# Minibinder replacements at the TsaE interface

The target is tRNA threonylcarbamoyladenosine biosynthesis protein TsaE from Actinomycetota.

Target sequence: MAGGGSFRTECAEETFGLGLALAELLRPGDVVLLVGELGAGKTCFVQGIARGMGVGEHVTSPTFTLMREYCGRLPLYHLDAYRLQDASDLYAIGVDEYLDGEGVLLVEWGDRVRDFFPPGYLEVRFDFAGGDEERCLHFLPRGGKWEDRLPGMPFEGERHVSR

Starting binder sequence: PMREELARMARELREAARAGSFKAAFDVYKRFTRMIEEIEDGSEFYDSLLEIERRVKHKIVKRITKRMRKILVRYGKVRR

Folding the sequences together gives this model.
């Protein structure tokens, strides 16, 4: 029963709620890559994470500013890789220096920069699930520490075992 | 095979550092991250990274080198 899972959400509030649930598992230095098309729910999920971490301010996509920092129970770095050429651009921004600290890094469009990260991160893939607001979120561990950690996430909706 | 690949990466990284080539250094970094879990003993490679890090002048190449050294330690690949 280790490994990832999939969760179906019927609306933005449920997607937000999965973010809230994941926030309980986040530890210093964690990286979460968010992969999905425009409008698939990535920022909504981040807003849920930020709320669960106690961030008091409104969280918006940092597409044009590339990265924003928030203060919660841990520093929270919200990066949007949409405009980046490839993973090497993260060194130019200095992301490697944030990874040595106690914060959490959330990367929208994370597939564009996957090569920057060694194993030990979580990938969350967002798919449309038929209805306008319906989504399927696939939690994909990329390294063993997340395989052991994910079973502790509060259940919300129907869970499917990864293939 | 693994020892030879690590030695090749060290040579390539030294050349990248001497040339100030960020692209070449990052190419080594990518290969390294893909194989990190398969490394059994990275102690010799760690020593090479320390030497390169101390000599390199290019800021980003130095940071790449340092990052690889830290990853080796984090993943338990250095005997101490």
């Amino acid at each position: 029963m280790a490994g990832g899972g999939s969760f179906r959400t019927e609306c933005a509030e449920e997607t937000f709620g999965l973010g809230l649930a994941l926030a309980e598992l986040l530890r210093p230095g964690d990286v979460v890559l968010l992969v999905g098309e425009l409008g698939a729910g990535k920022t909504c999920f981040v807003q849920g994470i930020a709320r669960g971490m106690g961030v008091g301010e409104h969280v918006t996509s940092p597409t044009f500013t590339l990265m924003r920092e928030y203060c919660g129970r841990l520093p929270l770095y919200h990066l949007d890789a949409y405009r980046l050429q490839d993973a090497s651009d993260l060194y130019a921004i200095g992301v490697d220096e944030y990874l040595d600290g106690e914060g959490v890094l959330l990367v929208e469009w994370g597939d564009r920069v996957r090569d920057f990260f060694p194993p030990g991160y979580l990938e969350v893939r967002f798919d449309f699930a038929g209805g306008d607001e319906e989504r399927c979120l696939h939690f994909l561990p990329r390294g063993g520490k997340w395989e052991d950690r994910l079973p502790g996430m509060p259940f919300e909706g129907e869970r499917h075992v990864s293939r | 095979p693994m020892r030879e690949e690590l030695a090749r990466m060290a040579r390539e990284l030294r050349e990248a550092a001497r040339a100030g080539s960020f692209k070449a250094a990052f190419d080594v970094y990518k290969r390294f991250t893909r194989m990190i879990e398969e490394i059994e003993d990275g102690s010799e490679f760690y020593d090479s990274l320390l030497e390169i890090e101390r000599r390199v002048k290019h800021k980003i190449v130095k940071r790449i080198t340092k990052r690889m050294r830290k990853i080796l330690v984090r993943y338990g690949k250095v005997r101490r």

All structures here are models, and all binding effects were predicted by scoring them rather than measured.

## The surface around target Y91 and P118

The first variant combined two binder replacements, T33Y and R63Y. T33, on helix 2, had rested against target P118. R63, on helix 4, had formed salt bridges with target D96 and E97 and a hydrogen bond to the backbone of Y91. The variant scored far below the starting design. It could not be placed reliably on the target, so its contacts are unknown. Removing a positive charge beside acidic residues is a plausible cause, but crowding by either tyrosine could also have contributed.

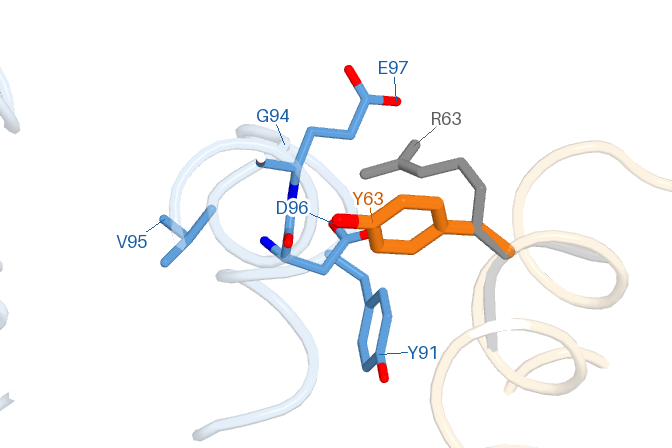
R63Y is shown near target Y91, D96 and E97 with the variant laid onto the earlier design's pose, the old side chain in gray, the new one in orange and target residues in blue. Each close-up shows one of several predicted models, with close polar atoms joined by dashes; the description keeps to bonds found in a majority of the models.

Next, I64L changed a binder residue on helix 4 that lay against target Y91. The replacement was predicted to be deleterious, and the model gave no dependable binding position. Leucine is the same size as isoleucine but branches farther from the backbone, so the space beside Y91 may be sensitive to shape.

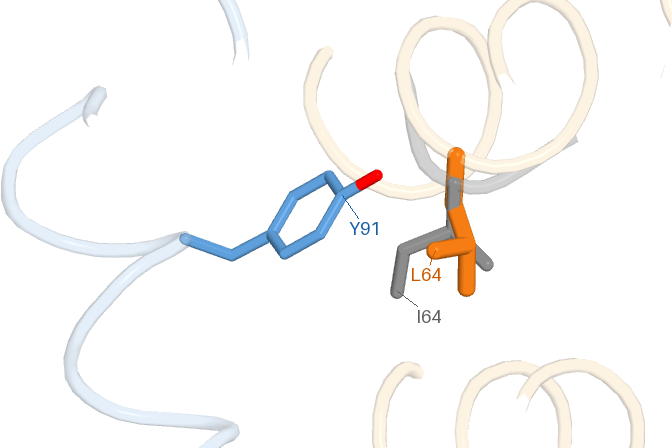
I64L is shown with target Y91.

## Helix 3 of the binder

S43D replaced a binder serine that had no persistent contact with the target. This variant ranked far better than the start and became the best design so far, so D43 was carried forward. The aspartate made no persistent contact either, and the interface therefore does not explain the gain. An indirect effect on the binder's own fold or charge is possible.

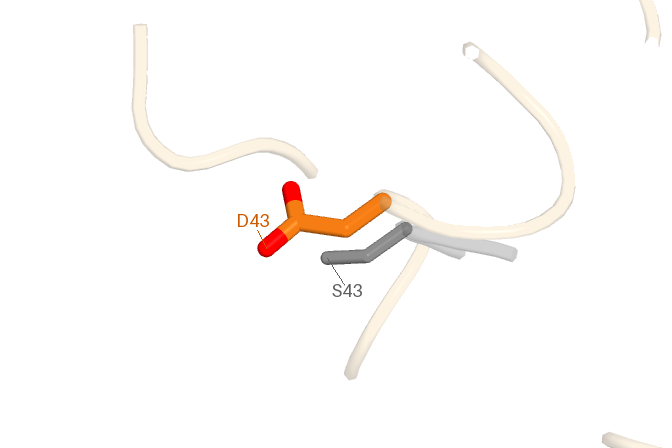
S43D is shown with no target residue close enough to be drawn.

## The two ends of the interface

At one end of the binding surface, F22 on binder helix 2 leaned against target S88 and Y91. The variant carrying F22I was predicted to be neutral and was not kept. The isoleucine only grazed S88, while binder F26 picked up contacts with target D115 and F116, and binder R63 added a close contact with E97. These adjustments may have offset the missing ring, or the ring may have contributed little.

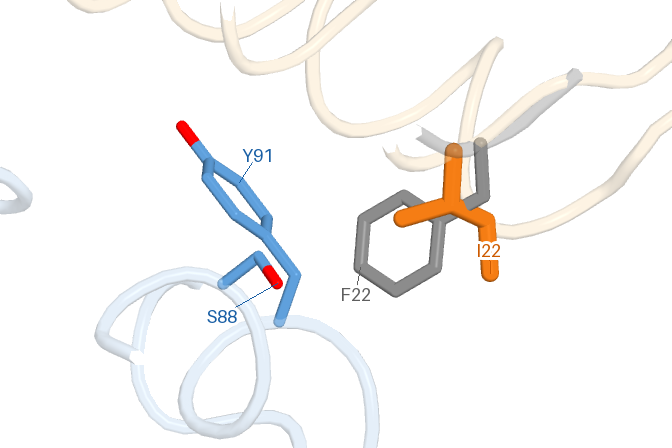
F22I is shown with target S88 and Y91.

At the other end, Y75F removed the hydroxyl from a tyrosine on binder helix 4. Y75 had covered P118 and P119 in a target loop and formed a hydrogen bond to the P119 backbone. The variant was predicted to bind more weakly than the best design so far. Phenylalanine still covered both prolines but could not make the hydrogen bond, which suggests that the hydroxyl added something beyond the packing of the ring.

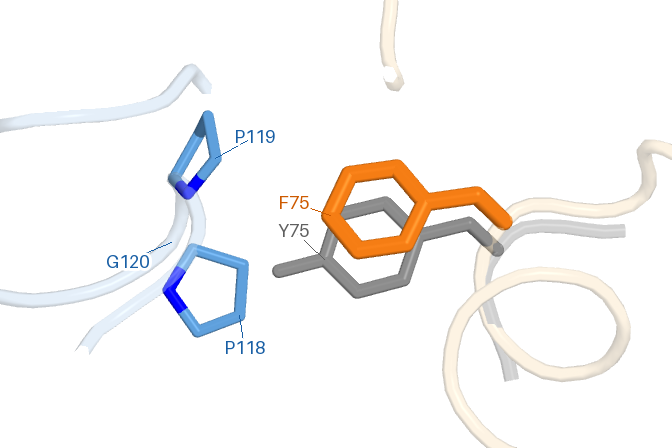
Y75F is shown with target P118, P119 and G120.

## The stretch from target Y91 to P118

T33F and R67F together put a phenylalanine on each of the binder's contacting helices. T33 had touched target P118, while R67 had lain along Y91 and L99 and formed a salt bridge with D100. The predicted effect was strongly negative, and no trustworthy placement emerged. A rigid ring cannot reproduce arginine's reach and charge, and the added bulk at either position may have been hard to fit. This variant alone could not separate the two effects.

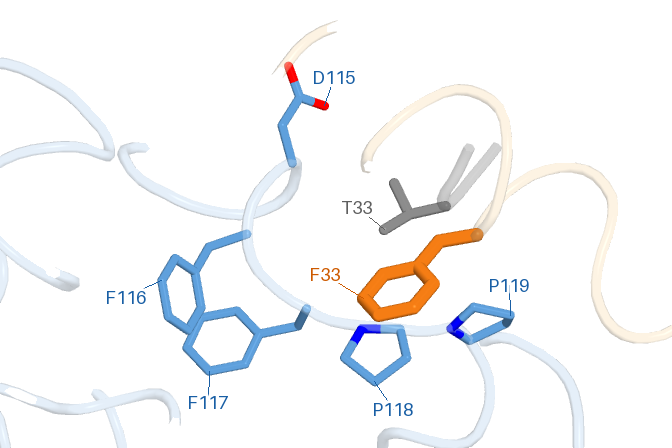
T33F is shown with target D115, F116, F117, P118 and P119.

The following variant paired T33F with Y29Q, one turn away on helix 2. Binder Y29 had contacted target Y91 and F116 and hydrogen-bonded to the F116 backbone, and T33 had reached only P118. The pair scored far above the best design so far, and both replacements were carried forward alongside D43.

F33 spread across target F116, F117 and P118, while Q29 lay against Y91 and formed a hydrogen bond with it. Binder F26 gained contacts with D115 and F116. Binder R67 gained a hydrogen bond to Y91 but gave up its contact with L99 and its salt bridge with D100, and binder K70 no longer packed against D100.

A likely reading is that the slimmer glutamine left room for a ring at position 33, where it could cover more of the target's nonpolar surface. Neither replacement was tested alone, so the credit belongs to the pair. F33 was evidently acceptable in this setting, which points to R67F or the retained Y29 as the difficulty in the previous variant.

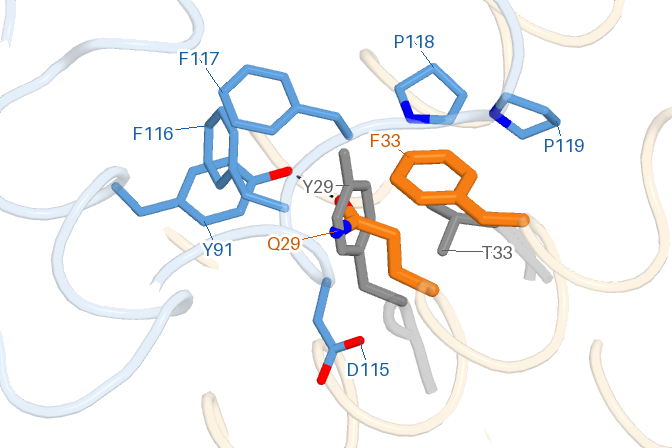
T33F and Y29Q are shown with target Y91, D115, F116, F117, P118 and P119.

I71V shortened a side chain on binder helix 4 that sat against target P118. It ranked level with the best design so far, and I71 stayed. Valine still reached the proline, and binder R63 gained a packing contact with Y91. The smaller nonpolar residue apparently supplied what this position needed.

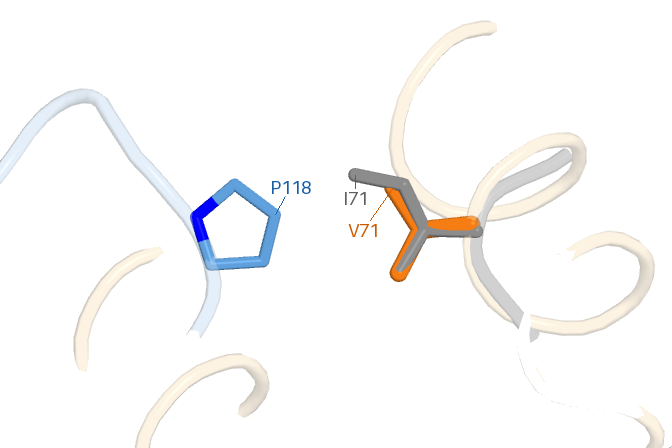
I71V is shown with target P118.

F26I and F33V exchanged two rings on binder helix 2 for smaller, branched side chains. F26 had spanned target A87, S88, Y91, D115 and F116, and F33 had covered F116, F117 and P118. Together they were predicted to be strongly deleterious. I26 reached only S88 and Y91, V33 reached only P118, and binder R67 lost its hydrogen bond to Y91. Neither new residue touched F116, so lost nonpolar coverage is the likely cause, although the share of each replacement is unknown.

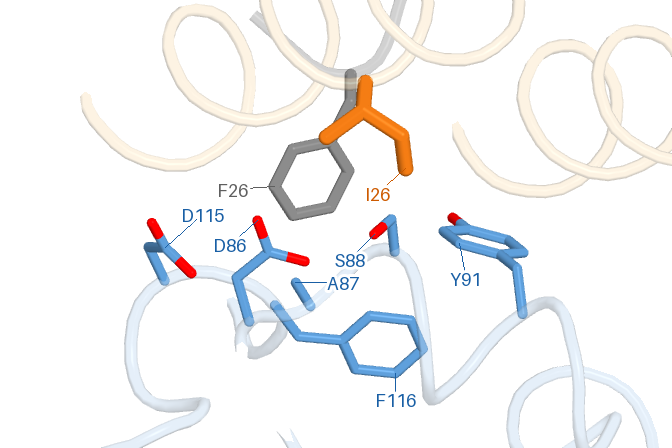
F26I is shown with target D86, A87, S88, Y91, D115 and F116.

## The acidic patch and the proline loop

R63S and Y75K altered two well-separated positions on binder helix 4. R63 had paired with target D96 and E97 and bonded to the Y91 backbone, while Y75 had lain over P118 and P119 and bonded to the P119 backbone. The variant ranked far worse than the best design so far. Its position on the target was too uncertain for contacts to be read. Serine lacks the length and charge needed for the salt bridges, and lysine offers the prolines no flat ring, so either loss could have mattered.

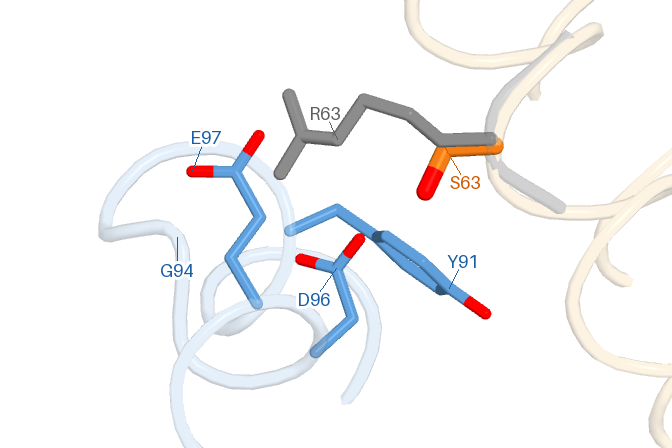
R63S is shown near target Y91, G94, D96 and E97, with the variant laid onto the earlier design's pose.

F33Y and Y75W enlarged two binder rings beside the target loop. F33 had contacted F116, F117 and P118, and Y75 had its proline contacts and backbone hydrogen bond. This variant was predicted to bind much more weakly. Y33 shifted its contacts to F117, P118 and P119 and hydrogen-bonded to the F116 backbone. Binder R67, which had by then been touching F116 and bonding to that backbone, lost both interactions and regained L99. W75 kept only a packing contact with P119, and binder E37 lost touch with that proline.

The new hydroxyl may have competed with R67, while tryptophan failed to reproduce the hydrogen bond of Y75. With both changes present, neither can be singled out.

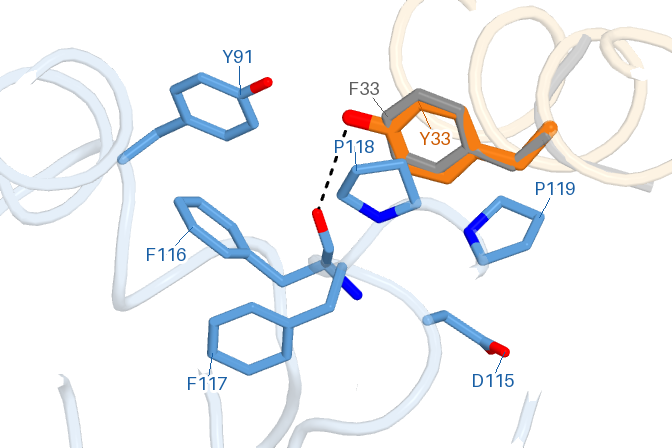
F33Y is shown with target Y91, D115, F116, F117, P118 and P119.

E37D kept the charge but shortened a side chain on binder helix 2 that had rested against target P119. The predicted effect was negligible, and E37 was retained. Aspartate only brushed the proline, suggesting that this peripheral contact contributed little.

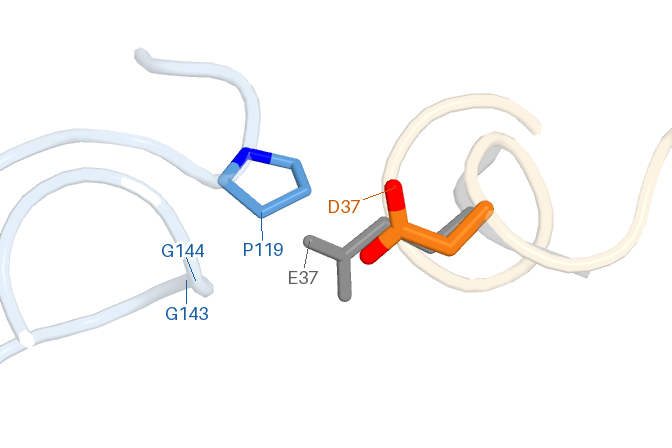
E37D is shown with target P119, G143 and G144.

## The face around target Y91 and F116

F22E put an acidic residue in place of the binder ring beside target S88 and Y91. The variant scored about the same as the best design so far and was not adopted. Glutamate made no lasting contact with the target. Since isoleucine had also been neutral here, position 22 probably carries little of the interface despite the contacts its ring made.

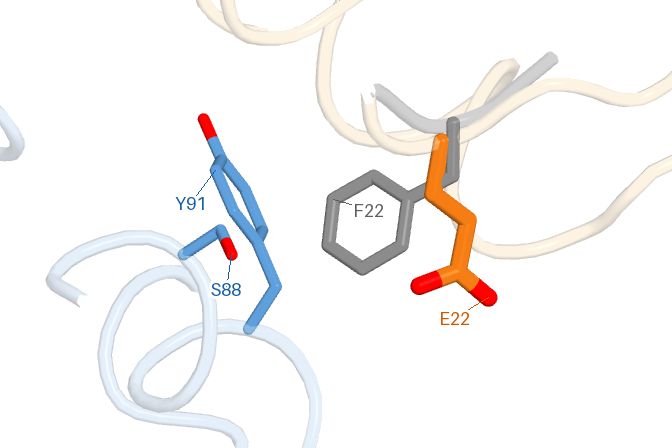
F22E is shown with target S88 and Y91.

F26N and F33I changed the binder ring that bridged from target A87, S88 and Y91 to D115 and F116, along with the ring over F116, F117 and P118. The variant scored far below the best design so far. N26 made only a glancing contact with A87, and I33 kept F116 and P118 but not F117. On the binder, F22 and Q29 stopped packing against Y91 and R67 lost its hydrogen bond to it, although F22 gained A87 and R63 gained packing with Y91. As with F26I and F33V, removing both rings seems to have reduced nonpolar coverage and unsettled the neighbors.

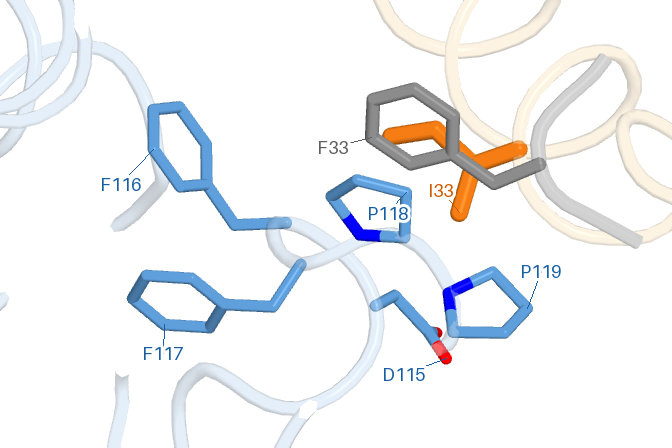
F33I is shown with target D115, F116, F117, P118 and P119.

Q29S shortened the binder glutamine that lay against target Y91 and hydrogen-bonded to it. The predicted effect was negative. Serine had no consistent target contact, and binder F26 lost its contact with F116. Polarity alone therefore seems insufficient at position 29, where the side chain probably also needs the length to reach Y91.

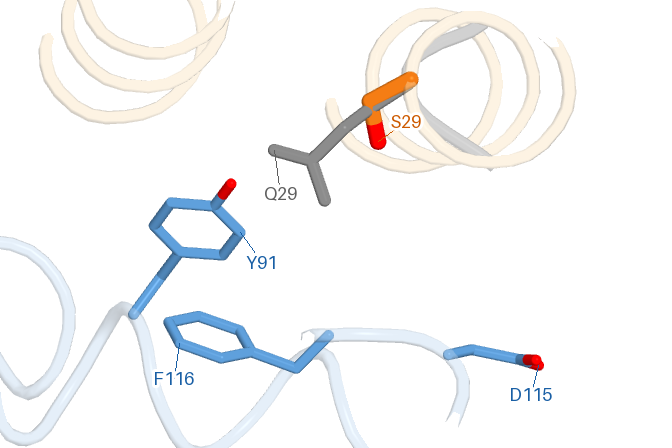
Q29S is shown with target Y91, D115 and F116.

I64V trimmed the binder isoleucine against target Y91. It was predicted to be neutral, so I64 remained. Valine preserved the contact, and binder R67 gained one with target D96. Valine and isoleucine both branch next to the backbone, which may explain why valine was tolerated and leucine was not, though leucine was tested in the starting design.

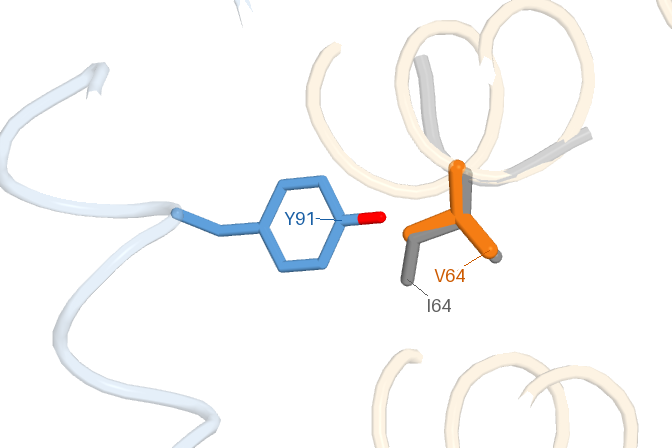
I64V is shown with target Y91.

Q29D and I64F changed two binder residues that both touched target Y91, with Q29 also supplying a hydrogen bond. The combination ranked far worse, and the model found no convincing way to seat it on the target. Aspartate is shorter than glutamine and adds negative charge near an acidic surface, while phenylalanine may crowd Y91. Both explanations agree with the other replacements at these positions, but neither was isolated.

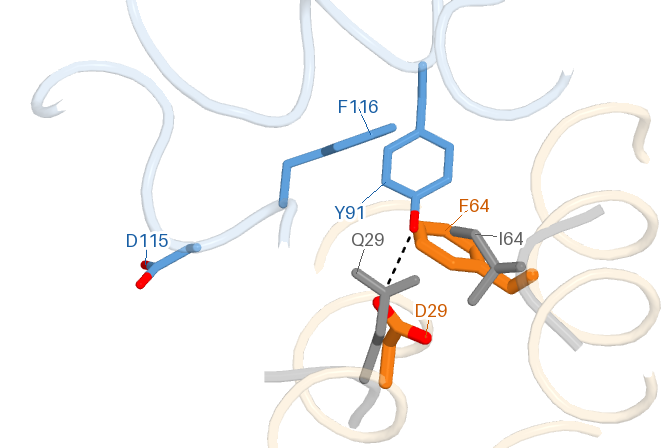
Q29D and I64F are shown with target Y91, D115 and F116.

## The resulting design and what the target favors

The best design overall carried Y29Q, T33F and S43D. It ranked far better than the start, and its interface was predicted with confidence.

Final binder sequence: PMREELARMARELREAARAGSFKAAFDVQKRFFRMIEEIEDGDEFYDSLLEIERRVKHKIVKRITKRMRKILVRYGKVRR

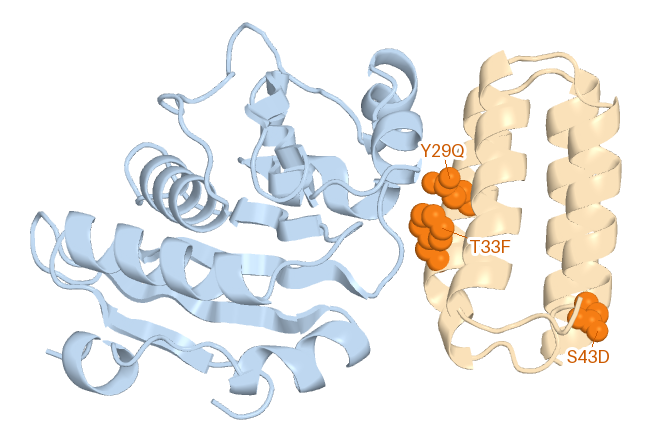
The whole final complex is shown with the target in pale blue, the binder in pale orange and the side chains that differ from the start as orange spheres.

The predictions favor a binder that covers target Y91 and the largely nonpolar stretch from F116 to P119. Phenylalanines at binder positions 26 and 33 provided much of that coverage, although they were only ever replaced together or, for F33, alongside Y75. Around Y91, the models preferred glutamine at position 29, long enough to form a hydrogen bond, and isoleucine or valine at position 64. At the proline loop, they favored tyrosine at position 75 for both its ring and its hydroxyl.

Arginines at binder positions 63 and 67 appear worth keeping, though the evidence comes only from paired replacements. R63 met the acidic D96 and E97, and R67 hydrogen-bonded to Y91 and the F116 backbone. D43 was favored for reasons the contacts do not reveal. Positions 22, 37 and 71 tolerated the replacements tried and offer the most apparent freedom.

The predictions argue against shrinking both central rings, shortening Q29, placing leucine at position 64 or removing the hydroxyl of Y75. They also disfavor enlarging the rings at positions 33 and 75 together, and every combination that removed R63 or R67 ranked far worse.